Scientist: How can a nanobody grip a surface that mixes oily helix side chains with strands whose polar backbone needs hydrogen-bond partners once water is displaced? That is the problem at this site on an archaeal NYN domain-containing protein.

The target is: MFPGSTLLENLSRYYIGISYLRKVPSNWFEVIQKIRSSKKDIYILQLINLSSFYSFRQLLFSIYNVLSSFEYGFSRLKNPSNELLLVVSGEDQFSRAVERCGVEVGSEAILVLATKDLKSFYETISDLSQRFGGLLYITPPYLDKSMSKAEKQAIENGALIYL

The starting nanobody is: QVQLVESGGGLVQPGGSLRLSCAASGFTVSQYSLAWFRQAPGKEREGVSWLSAVGGTTTYVDSVKDRFTISRHNANNTVYLQMNMLKPEDTAIYYCAAMPFIIFRRGPEVFQYWGQGTQVTVSS

Colleague: All the structures and outcomes here are model predictions, untested by experiment. Numbering runs sequentially along each chain, without an antibody scheme. Edited residues belong to the binder, and the residues they touch belong to the target.

Scientist: Take P100L, in CDR3. Pro100 rests on target Leu136, and its backbone hydrogen-bonds to Ser19. Which way does binding move?

Colleague: Predicted binding deteriorates, so the starting design remains our template, the best so far. Leu100 meets target Tyr137, the pose shifts, and binder Gln31 loses its backbone bond to Ile138. Proline probably holds the loop in register.

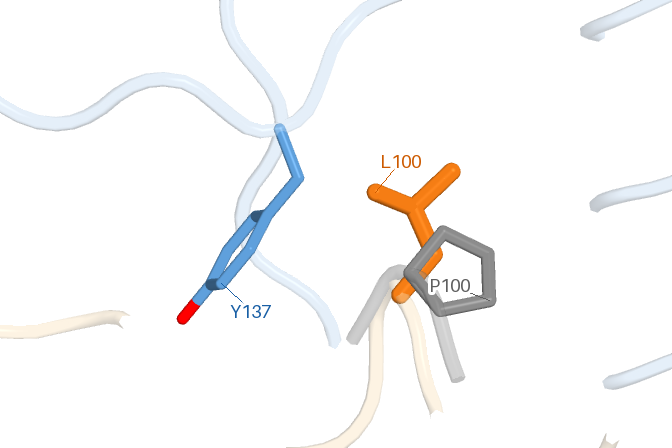
P100L near target Tyr137, old binder laid onto the new pose, with the old side chain gray, the new orange and target residues blue. Dashes in these pictures mark polar contacts in a single prediction; the discussion ignores those that don't recur across predictions.

Scientist: In CDR1, Tyr32 grazes target Leu136 and Ile138. Would Y32M bind more weakly or more strongly than the template?

Colleague: More weakly, the prediction says. Met32 brushes only Ile138. Such light contacts explain little, though the ring may support the binder's own loops.

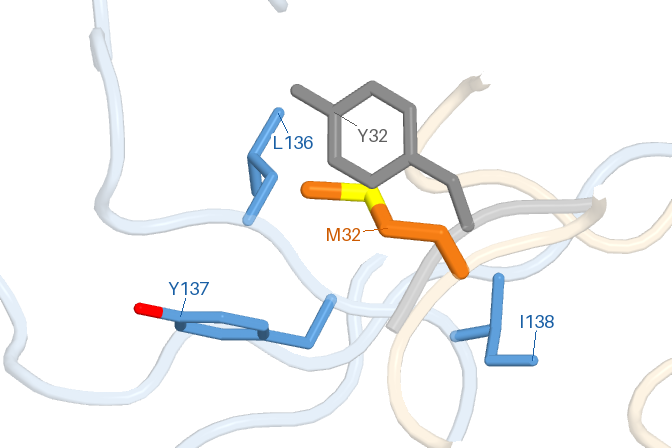
Y32M beside target Leu136, Tyr137 and Ile138.

Scientist: Q31L/Y32M/P100L/R105Y combines those edits with two others. Gln31 hydrogen-bonds to target Arg22 and the Ile138 backbone and lies against Tyr137. Arg105 bonds to the Ser12 backbone and to Tyr15, which it also leans on. Beneficial, detrimental or neutral?

Colleague: Predicted to be highly detrimental. No reliable binding arrangement emerges. Removing polar partners may compound the two earlier setbacks, but the contributions cannot be separated.

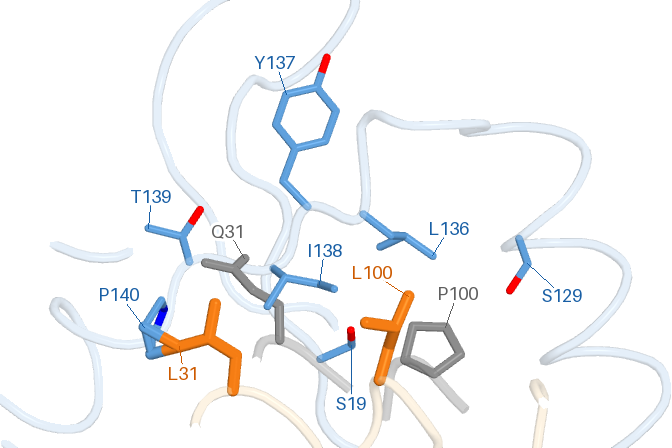
P100L and Q31L with target Ser19, Leu136, Tyr137 and Ile138.

Scientist: Would P100G, replacing the proline that contacts target Ser19 and Leu136, be a gain or a loss?

Colleague: A predicted loss. Gly100 only skims Ile138 and Thr139, the pose moves, and binder Gln31 again loses its backbone pairing with Ile138. Since both larger and smaller replacements suffer, proline's rigidity seems to matter.

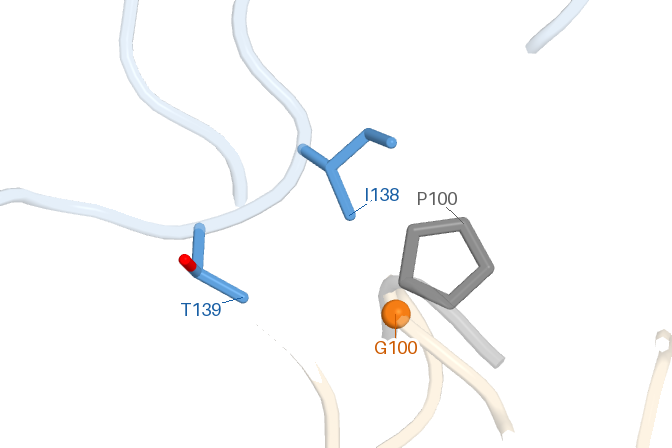
P100G near target Ile138 and Thr139, with the old binder laid onto the new pose.

Scientist: Consider V110I/F111W/Q112M/Y113H. Val110 touches target Tyr15 and Phe121, while Gln112 lies against Ile125 and Ser126 and hydrogen-bonds to Ser129. Phe111 grazes Tyr122, and Tyr113 grazes Ser129. In which direction does binding change?

Colleague: Predicted binding improves, and this candidate becomes the template. Ile110 contacts Leu118 and Phe121, Trp111 still grazes Tyr122, Met112 rests on Ile125, and His113 has no lasting contact. Methionine may suit that oily helix face, but no edit can be credited individually.

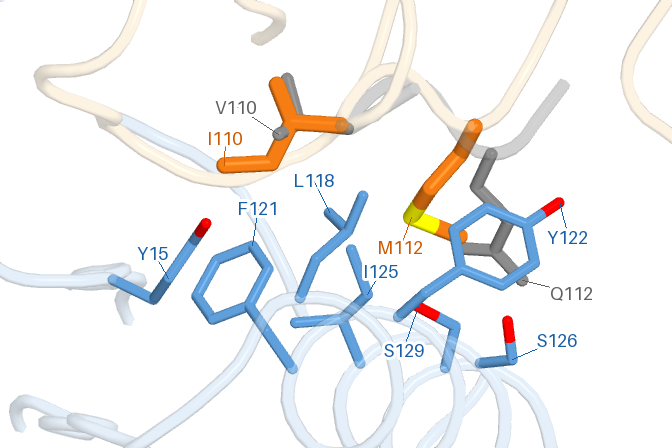
Q112M and V110I with target Tyr15, Leu118, Phe121, Ile125 and Ser129.

Scientist: Ile102 pairs backbones with target Ile18 and nestles against Phe56 and Ile138. Is I102Q weaker or stronger than this template?

Colleague: Weaker, as modelled. Gln102 keeps the backbone bond and leans on Ile18, but leaves Phe56 and Ile138. A polar amide probably suits those nonpolar neighbours poorly.

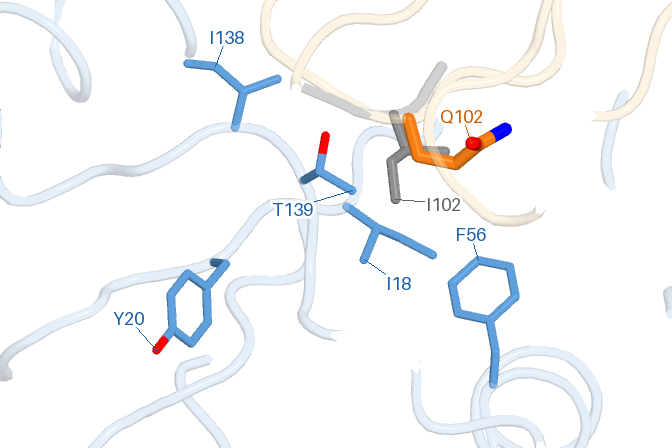
I102Q among target Ile18, Phe56 and Ile138.

Scientist: Ser33, in CDR1, just reaches target Ile138. How would you label S33N: beneficial, detrimental or neutral?

Colleague: Strongly detrimental in the prediction, with no dependable pose. Asparagine might crowd a tight space, though the light contact alone doesn't explain so large an effect.

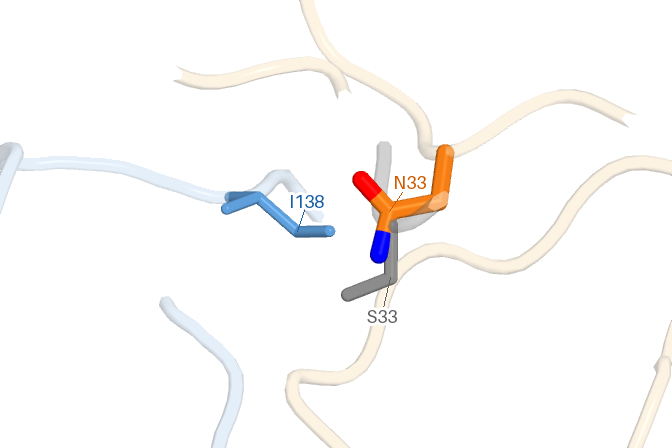
S33N beside target Ile138.

Scientist: What about A53W/V54Y/F104I/R105H? In CDR2, Ala53 touches target Ile138 and Val54 touches Pro141. Phe104 contacts Leu8, Ile16, Ile18 and Leu60, while Arg105 bonds to Tyr15 and the backbone from Ser12 to Tyr14. Gain or loss?

Colleague: A large computed loss. Trp53 reaches Ile138, Thr139 and Pro140, and Tyr54 meets Phe56. But Ile104 retains only Ile16, and His105 lacks the hydrogen bonds to Arg13 and Tyr15. The CDR3 losses may outweigh the added CDR2 contact.

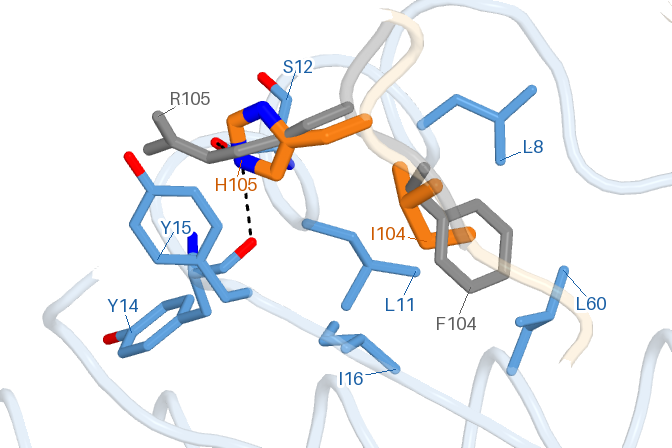
F104I and R105H with target Leu8, Ser12, Tyr15, Ile16 and Leu60.

Scientist: Q31R/S33G/F101V/I102D replaces Phe101, which lies across target Gly17, Ser19, Ile125, Leu128 and Leu136. The other three positions all border Ile138, and Gln31 bonds to Arg22. Which way does binding go?

Colleague: Sharply downward, by prediction, and the binder cannot be placed with confidence. Plausible causes include an arginine facing target Arg22, a missing aromatic ring, and a charge in an oily site.

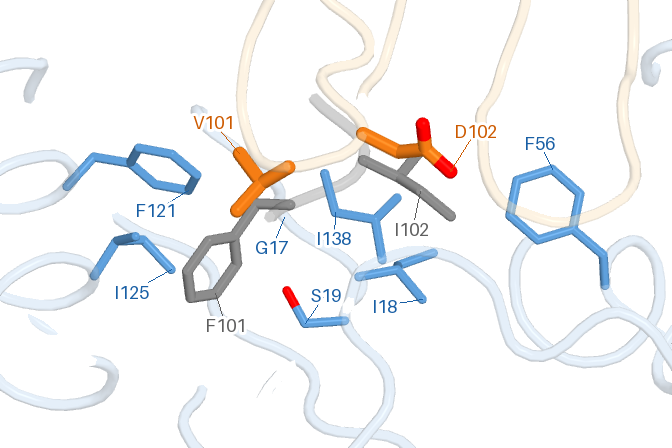
F101V and I102D with target Gly17, Ile18, Phe56, Ile125 and Ile138.

Scientist: F104V changes only the ring contacting target Leu8, Ile16, Ile18 and Leu60. Weaker or stronger?

Colleague: Much weaker is the expectation. Val104 touches Leu11 and Ile16 and gains a backbone bond to Ile16, but loses the other partners. Valine is apparently too short to span this hydrophobic patch, consistent with isoleucine's reduced reach earlier.

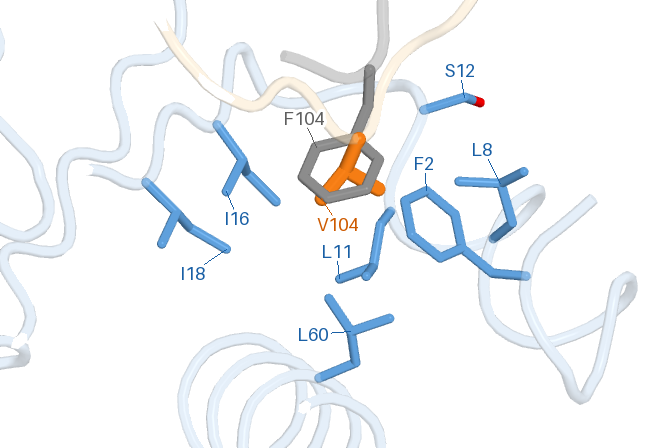
F104V among target Leu8, Leu11, Ile16, Ile18 and Leu60.

Scientist: Q31V/M99Y/F101I/F104M alters the partner of target Arg22, both of those packed phenylalanines, and Met99, which brushes target Ile125. Beneficial, detrimental or neutral?

Colleague: Severely detrimental, as computed. No trustworthy pose is available to inspect. Losing both rings may remove shapes that other hydrophobic side chains cannot supply, although any of these edits could contribute.

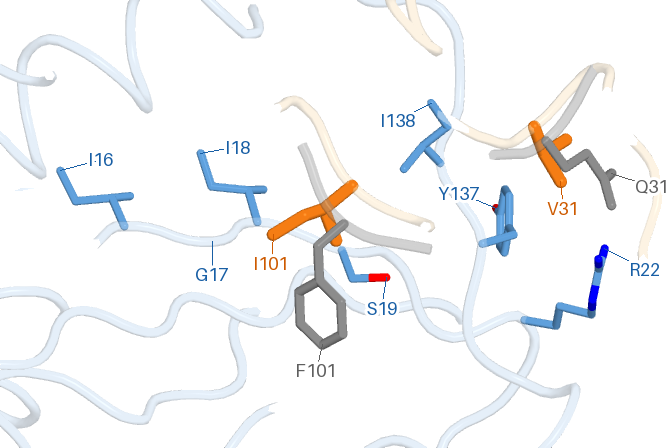
F101I and Q31V laid onto the earlier design's pose, with target Gly17, Ser19, Arg22 and Tyr137.

Scientist: And Q31W/F101V/I102V/R105L? The old residues' target partners include Arg22, Ile125, Phe56 and Tyr15, respectively. Is that a gain or a loss?

Colleague: A heavy predicted loss, again with the binder's placement uncertain. It probably costs too much to shrink two central side chains while also removing hydrogen-bonding groups on either side.

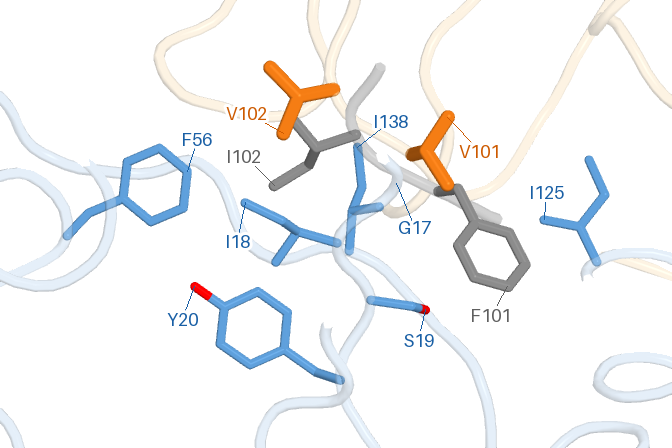
F101V and I102V laid onto the earlier design's pose, with target Ile18, Phe56, Ile125 and Ile138.

Scientist: I110V restores the original valine where Ile110 touches target Leu118 and Phe121. Does binding move up, down or neither?

Colleague: Predicted binding improves, making this candidate the template. Val110 keeps Phe121 and trades Leu118 for Tyr15, perhaps fitting that space more comfortably. This suggests the earlier gain comes from somewhere within F111W/Q112M/Y113H, which all carry forward.

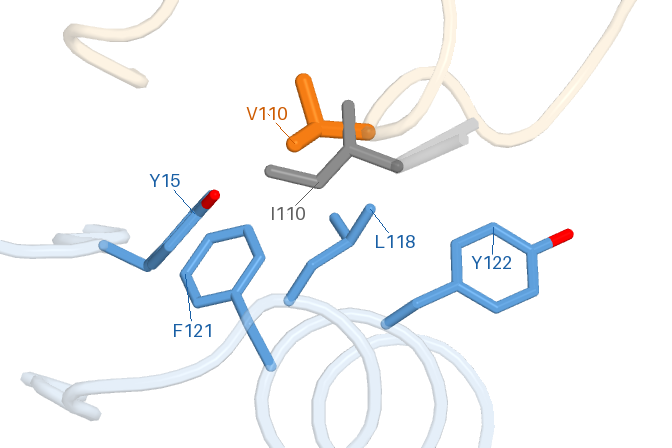
I110V with target Tyr15, Leu118, Phe121 and Tyr122.

Scientist: Met99 makes only glancing contact with target Ile125. Would M99A bind more weakly or more strongly?

Colleague: Far more weakly, according to the model. Ala99 has no persistent target contact. That small change doesn't account for the drop; methionine may brace CDR3 from within.

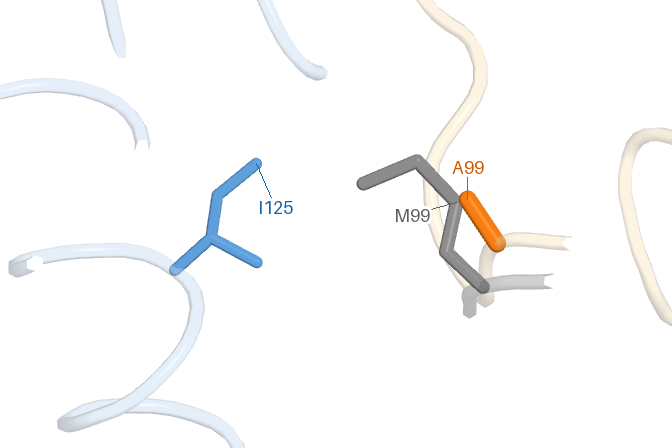
M99A beside target Ile125.

Scientist: In S52D/T59V/F101L/I102L, the old CDR2 residues Ser52 and Thr59 have no regular target partners. Phe101 spans target Gly17, Ser19, Ile125, Leu128 and Leu136, and Ile102 engages Ile18, Phe56 and Ile138. Beneficial, detrimental or neutral?

Colleague: Predicted to be very detrimental. The pose shifts, with Asp52 and Val59 grazing target Phe2 and Met1. Leu102 keeps isoleucine's partners, but Leu101 loses Ser19, Leu128 and Leu136, and the backbone bonds from binder Gln31 and Pro100 disappear. The missing ring is a plausible cause, though it isn't isolated.

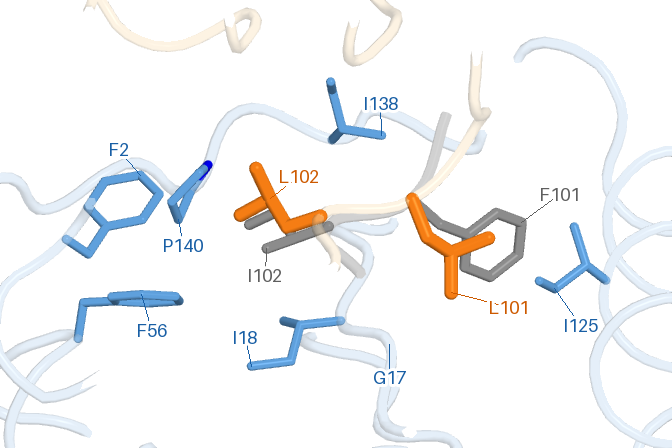
F101L and I102L with target Phe2, Gly17, Ile18, Phe56, Ile125 and Ile138.

Scientist: Which design is best overall?

Colleague: The one carrying F111W/Q112M/Y113H, with Val110 restored. It is predicted to bind far better than the start, and its interface is modelled confidently.

Its sequence is: QVQLVESGGGLVQPGGSLRLSCAASGFTVSQYSLAWFRQAPGKEREGVSWLSAVGGTTTYVDSVKDRFTISRHNANNTVYLQMNMLKPEDTAIYYCAAMPFIIFRRGPEVWMHWGQGTQVTVSS

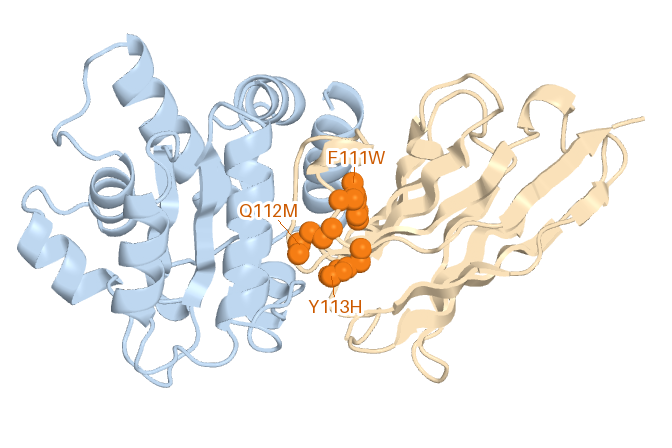
The final complex, with the target pale blue, the binder pale orange and side chains that differ from the start as orange spheres.

Scientist: So what does this target want from a binder?

Colleague: The predictions favor a CDR3 that pairs with the target strand at Ile18 and Ser19 while covering the hydrophobic surface around it. On the binder, that means rigid Pro100, nonpolar Ile102, a large ring at Phe104 and compact Val110. Aromatic Phe101 and hydrogen-bonding Gln31 and Arg105 also look important, though they change only in combinations. Trp111, Met112 and His113 are favored as a set.

The predictions argue against shortening the central hydrophobic side chains, putting a polar group at binder position 102, or replacing the proline. They also favor keeping binder Tyr32, Ser33 and Met99, which hardly meet the target yet are each costly to change in these candidates.